The target is a bacterial methyltransferase of the FkbM family, or possibly one domain of it. Its site combines a largely hydrophobic helical surface with the exposed edge of a β-strand.

Target sequence: MEVTSIDEFLQGKEVTFIKMDIEGAELEALKGAENTIKRYKPKLAICTYHKPMDIVNIPIYLKSIVPEYNIYLRHYSYGPLDTVCYAVYE

Starting binder, 72 residues: DLEHILYHFLPDDDDADASLRLVRVGNKLDIRASRRERFEGKNYRVRLFAVYDIDTGDLDGRIEVDEIDDNQ

Here is the predicted structure of the unmutated complex.
């Protein structure tokens, strides 16, 4: 897992889509992308199956920093634990 | 599996506001669930509205989050 935050990596550059599947570091990584997310409101696809509480805590966090996000949940039949949180700004 | 997704919304004697409603229509389950969750010092109502396909095991849903204002 990379320890460099998205905010540090991008240094203010625009991003339109972020996908995260990082083995339970998703909420921490989202916090490290907070300024990028607030500024650009990219579409997000965040895996929520690595930690039990991520299915509720990631939506809460995202709505707390971008109240306008619409939050969706998808579970895919190919992976019994493959559940993804999507956030879309419209 | 569906049980792991819904575990966080199961009613609890200590959380009277948690609710879970399942309605089967054919091969689909309409799911409505609600849970109170404390996150970083604040309280939230988290609602799930989803459809689960019994034949495939796929779930499509949306999540609504509202901050609960416990009066000061």
């Amino acid at each position: 897992m990379e320890v460099t935050s998205i905010d540090e990596f991008l240094q203010g550059k625009e991003v339109t889509f972020i996908k995260m599947d990082i083995e339970g570091a998703e909420l921490e990584a989202l916090k490290g992308a907070e300024n990028t997310i607030k500024r650009y409101k990219p579409k997000l696809a965040i895996c929520t199956y690595h930690k039990p509480m991520d299915i509720v805590n990631i939506p809460i966090y995202l709505k707390s920093i971008v109240p306008e996000y619409n939050i969706y949940l998808r579970h895919y039949s190919y992976g019994p634990l493959d559940t993804v949180c999507y956030a879309v700004y419209e | 599996d569906l049980e792991h997704i819904l575990y966080h919304f199961l009613p609890d004697d200590d959380d009277a506001d948690a609710s879970l409603r399942l309605v089967r229509v054919g091969n689909k389950l309409d799911i409505r669930a609600s849970r109170r969750e404390r996150f970083e010092g604040k309280n939230y109502r988290v609602r799930l509205f989803a459809v689960y396909d019994i034949d495939t095991g796929d779930l499509d849903g949306r999540i609504e989050v509202d901050e609960i204002d416990d009066n000061q």

The binder's fourth strand pairs with the target strand running from I71 to H75. Its second and third strands cover the target helix bearing V56 and I60, and its first helix lies near target P52. All structures here are predictions, and every verdict on binding is computed from them, not measured. Each round edits the working design, the best binder so far, and only improvements are carried forward.

In round 1, the H8A+L48N variant looks like a worse binder than the working design in the prediction. Binder H8 lay against target P52 and I55 and hydrogen-bonded to the P52 backbone; alanine cannot make that side-chain bond and only grazes the patch. Position 48 just brushes target L73 either way, so the lost histidine is the likelier cause.

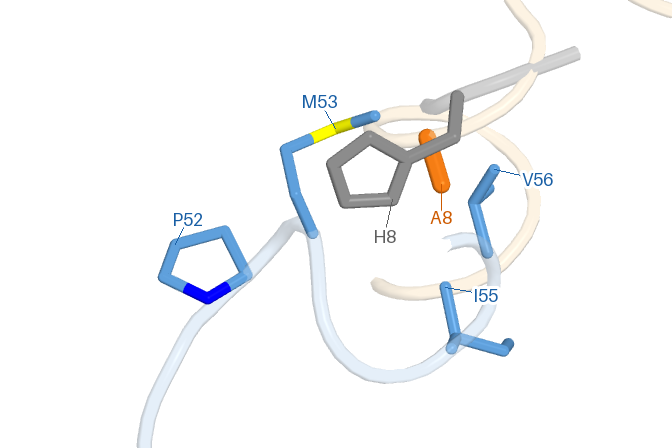
H8A near target P52, M53, I55 and V56, with the old side chain gray, the new one orange and target residues blue. Dashes in these pictures mark polar contacts in a single prediction; the text goes by what most predictions agree on, which may be fewer bonds.

Round 2 tries D58S+L59V, and the computed call is no difference. Serine gives up the aspartate's hydrogen bonds to target S77. Valine leans on target H75 instead of L73 but keeps the backbone bond to H75. The strand pairing may matter more here than either side chain.

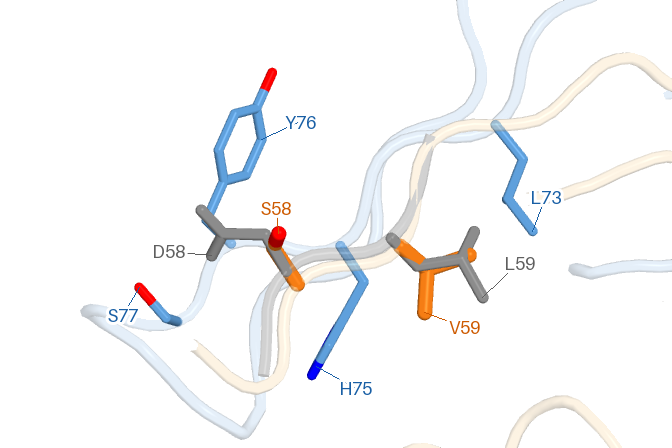
L59V and D58S beside target L73, H75, Y76 and S77.

Round 3 brings Y44K+L59F, whose predicted binding strength is level with the working design. Lysine rests on target I60 as tyrosine did, presumably through its hydrocarbon stem. Phenylalanine preserves both leucine's contact with target L73 and the backbone bond to H75.

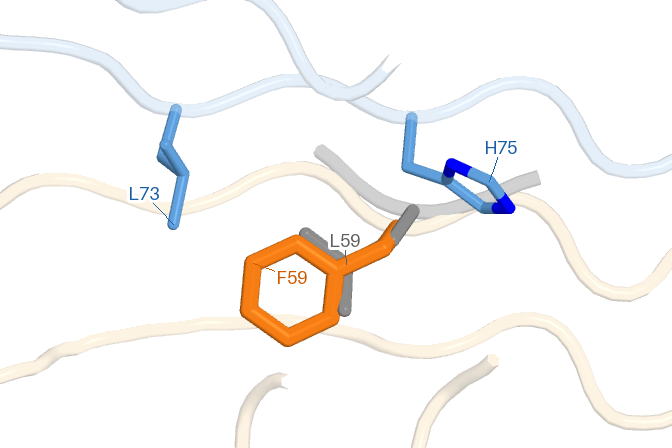
L59F with target L73 and H75.

With L59W+G61L in round 4, the binder is predicted to hold the target far more loosely. Tryptophan spreads over target L73, H75 and T83, and the new leucine also meets L73. The backbone bonds survive, but binder I5 leaves target H75 and binder H8 leaves P52. Added bulk may be pushing the binder's helix aside, so more local contact need not make a better interface.

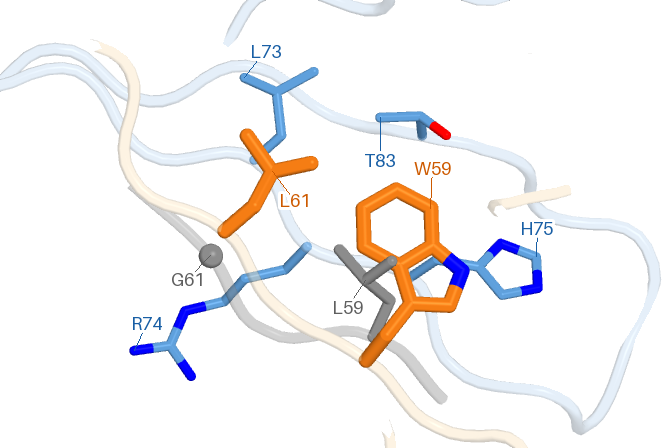
L59W and G61L among target L73, R74, H75 and T83.

Round 5's D1Q+L59Y+G61L is predicted to strongly disfavor complex formation relative to the working design. Binder D1 had only skimmed target H75, whereas L59 and G61 anchored the strand pairing. The variant cannot be placed reliably on the target, so there are no new contacts to read. Crowding at 59 and 61 is again a reasonable suspicion.

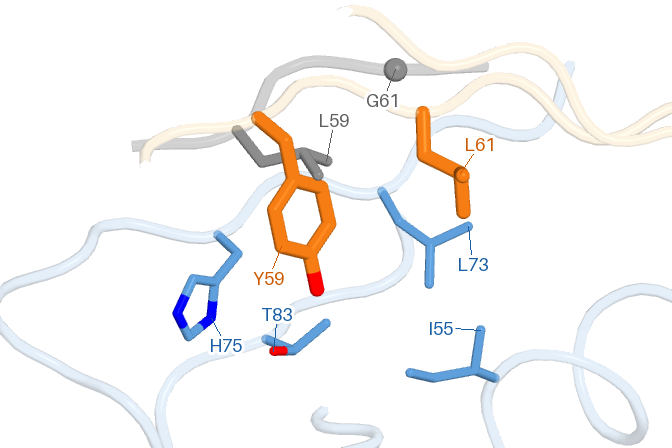
L59Y and G61L with target I55, L73, H75 and T83.

After F39Q+L59T in round 6, the binder is expected to lose affinity. Binder F39 spanned target L27, N57, I60 and Y61. Glutamine hydrogen-bonds to the N57 backbone but otherwise keeps only I60, probably a poor exchange on so greasy a surface. Threonine retains the bond to target H75 and loses L73, as the tolerated valine did, which points toward position 39.

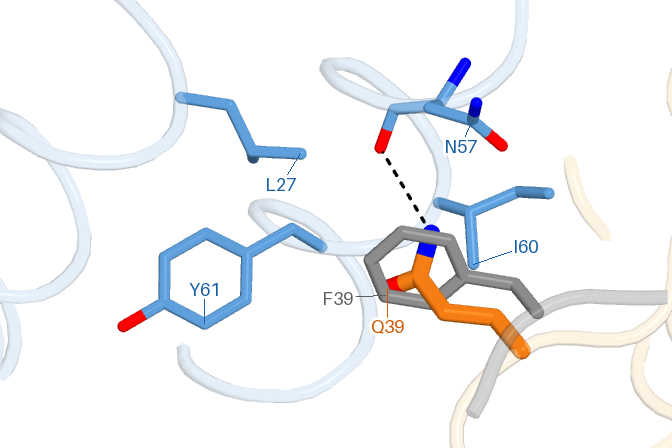
F39Q facing target L27, N57, I60 and Y61.

In round 7, the modelled E37T+G61Y variant looks like a much worse binder than the working design. Binder E37 lay across target V56 and I60, and G61 paired with the L73 backbone; now no dependable arrangement of the complex emerges. Every replacement of G61 so far accompanies a large loss, suggesting little room there, though none is tested alone.

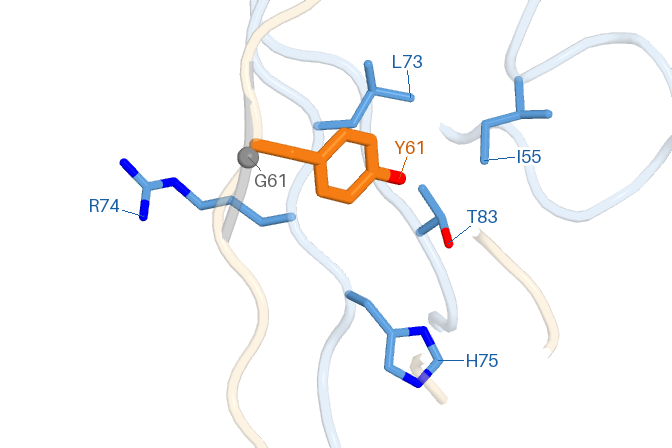
G61Y with target I55, L73, R74, H75 and T83.

For V46P+V65T in round 8, the computed call is far worse. Proline still reaches target V56 and I60, but it lacks the backbone NH that a strand normally uses and may distort the binder's sheet. Threonine keeps target I60 and K63, loses P59 and puts a hydroxyl on a hydrophobic surface. Binder H8 also slips off target P52. Either edit could be responsible.

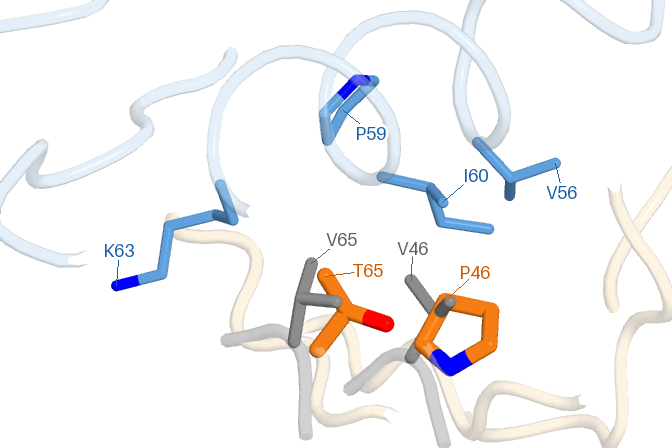
V65T and V46P against target V56, P59, I60 and K63.

Round 9 tests H4R+R62V, and predicted binding strength is higher than for the working design. Binder H4 had no consistent partner, while the longer, positively charged arginine forms a salt bridge with target D82. Valine stays against target Y72, as R62 did, and its branched shape suits a strand. Either change could help, and both enter the working design.

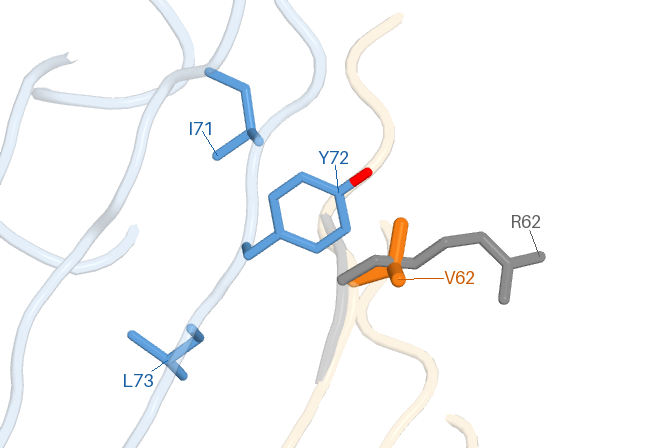
R62V beside target I71, Y72 and L73.

With H8N+P11R+D13A in round 10, the binder is predicted to grip the target more tightly. Asparagine stays on target P52, though it gives up histidine's backbone bonds to P52 and M53. R11 reaches across both of those residues, where proline made no lasting contact, and may make up for the smaller side chain at 8. Position 13 stays clear of the target. Binder R35 also gains contact with target V56, and binder D1 a backbone bond to H75. The credit cannot be divided, and all three edits are carried forward.

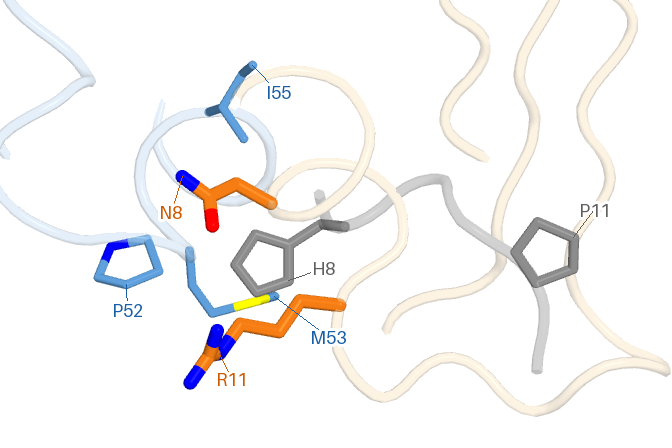
H8N and P11R near target P52, M53 and I55.

Round 11's N8T+L59W is predicted to strongly disfavor the complex relative to the working design. Threonine only grazes target P52, where asparagine sat firmly. Tryptophan adds contact with target H75, while binder I5 loses it, just as in round 4. That repetition suggests tryptophan competes with the binder's helix for space, although N8T may contribute.

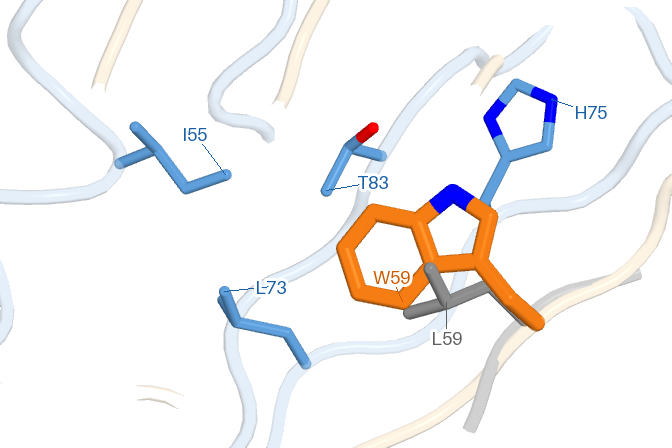
L59W among target I55, L73, H75 and T83.

After E40Q+D60Q in round 12, affinity is expected to match the working design. The neutral glutamines give up the salt bridges from binder E40 to target K31 and from binder D60 to target R74. Such pairs often add little when water can solvate the charges equally well, which may be the case here.

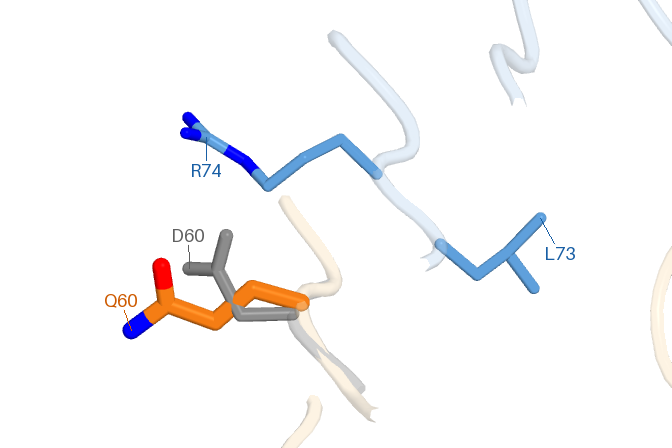
D60Q beside target L73 and R74.

In round 13, the modelled L22E+V51I variant looks like neither a better nor a worse binder. Neither position engages the target before or after, which fits the unchanged result.

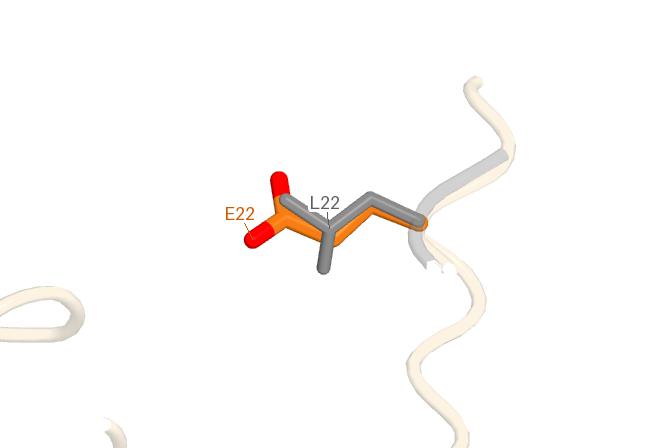
L22E, with no target residue close enough to be drawn.

For E37S+N43Y in round 14, the computed call is no difference. Serine is too short to keep the glutamate's hold on target V56 and I60, and position 43 stays off the interface. E37 thus appears dispensable, which shifts suspicion in round 7 further toward G61Y.

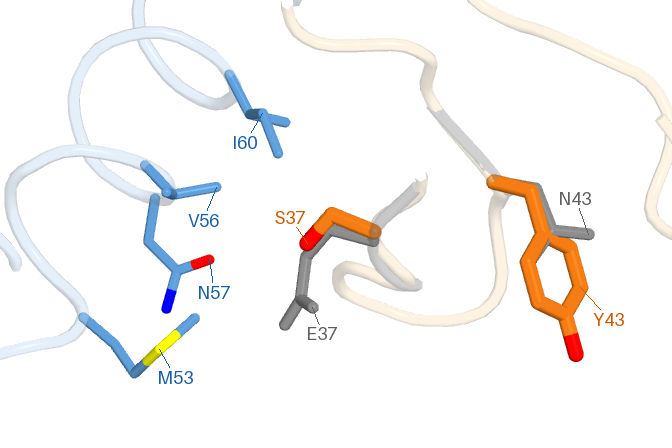
E37S and N43Y with target M53, V56, N57 and I60.

Round 15 introduces R4P+F9M+F39H, and predicted binding strength is far lower than for the working design. Binder R4, by now only brushing target Y49 and D82, becomes a proline that touches neither and may disturb the helix. Methionine loosens F9's contact with target V56. Histidine, smaller and more polar than F39, keeps only target I60, and the neighboring salt bridge to target K31 disappears. All three could hurt, and the shrunken footprint at 39 echoes round 6.

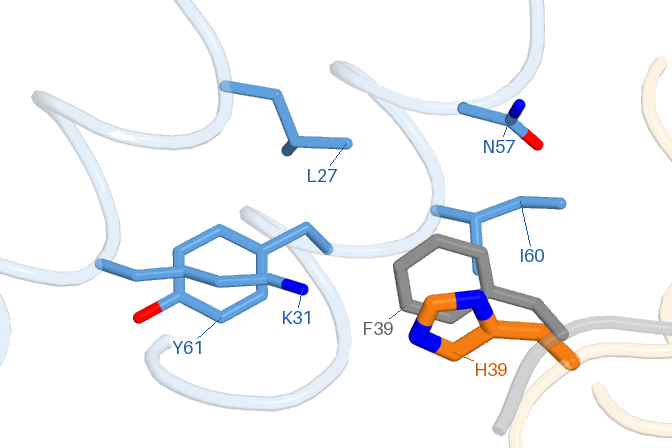
F39H facing target L27, K31, N57, I60 and Y61.

With E37S+N43Y+V51I in round 16, the binder is predicted to hold the target just as the working design does. Serine again only skims target V56, N57 and I60, and the other two positions remain away from the target, in agreement with rounds 13 and 14.

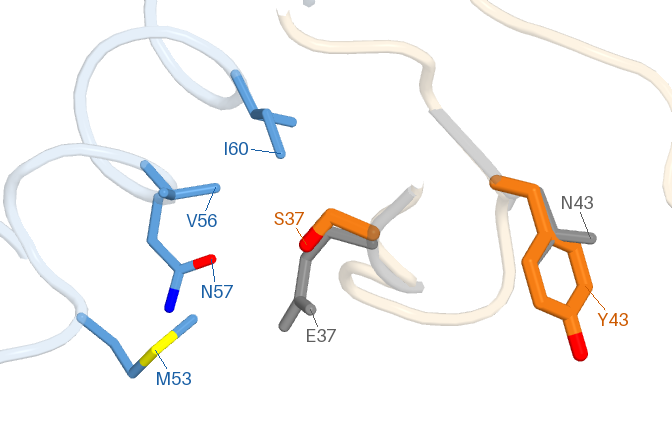
E37S and N43Y near target M53, V56, N57 and I60.

Round 17's Y44I+D58E is predicted to strongly disfavor complex formation relative to the working design. Isoleucine still meets target I60, and glutamate lies against target Y76 and S77 without the aspartate's hydrogen bonds. Those bonds were expendable in round 2, so their loss alone is a weak explanation. Binder F39 also shifts from target L27 and N57 toward S64, and binder E37 leaves V56. This rearrangement may be the real cost, but the contacts do not reveal which edit drives it.

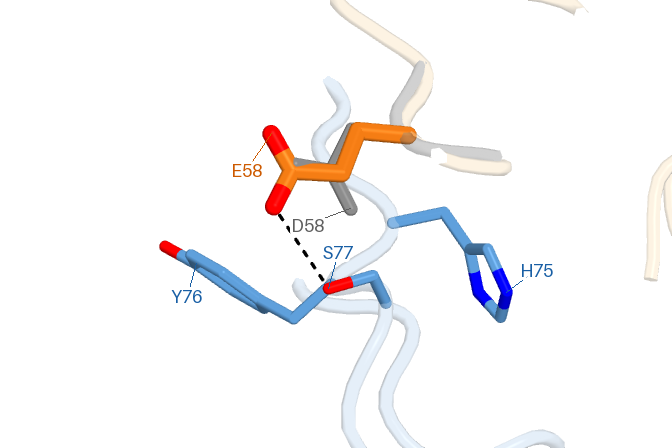
D58E beside target H75, Y76 and S77.

After E37M+D60E+I63P in round 18, the binder is expected to lose affinity. Methionine extends position 37's reach to target M53, and E60 preserves the salt bridge to target R74. Proline keeps isoleucine's hydrophobic neighbors and adds target Y72, but the backbone bond to target I71 is gone. Since proline has no NH to donate, weakened strand pairing is the likeliest explanation.

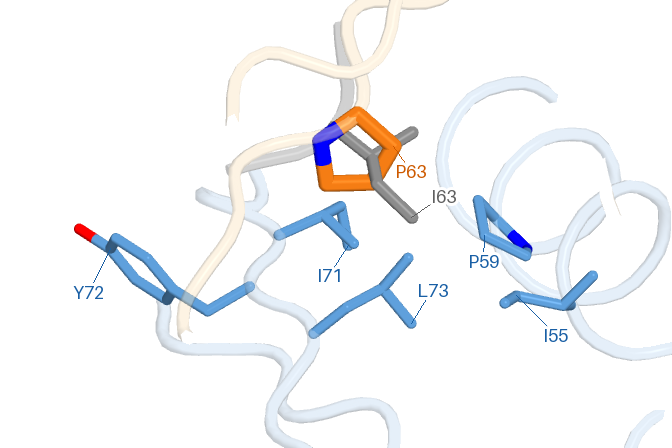
I63P with target I55, P59, I71, Y72 and L73.

The best design overall is the one from round 10, carrying H4R+H8N+P11R+D13A+R62V. It is predicted to bind far better than the starting binder, with a confidently modelled interface.

Final sequence: DLERILYNFLRDADDADASLRLVRVGNKLDIRASRRERFEGKNYRVRLFAVYDIDTGDLDGVIEVDEIDDNQ

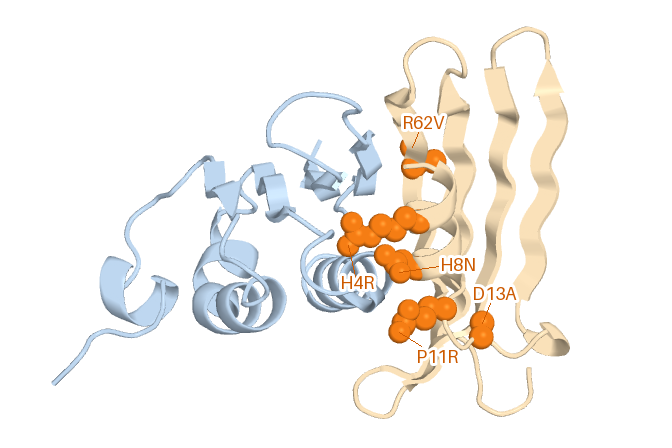
The final complex, with the target pale blue, the binder pale orange and side chains that differ from the start shown as orange spheres.

The predictions favor a binder that extends the target's sheet, with binder positions 59, 61 and 63 bonding to the backbones of target H75, L73 and I71. Leucine suits 59, with valine and phenylalanine tolerated. Position 61 is best left as glycine, and 63 needs a hydrophobic residue with an intact NH. Over the target's helical surface, they favor a broad nonpolar ring at binder F39, supported by V46 and V65 against target I60 and by F9 against V56.

At the edges, the favored design pairs R4 with V62 and covers target P52 and M53 with N8 and R11, although these gains come only in combination. The salt bridges from binder 40 and 60 and the contact from 37 appear optional. The predictions argue against tryptophan at 59, bulk at 61, polar replacements at 39, and proline in the binder's helix or contacting strands, and they counsel caution with alanine or threonine at 8 and with Y44I+D58E.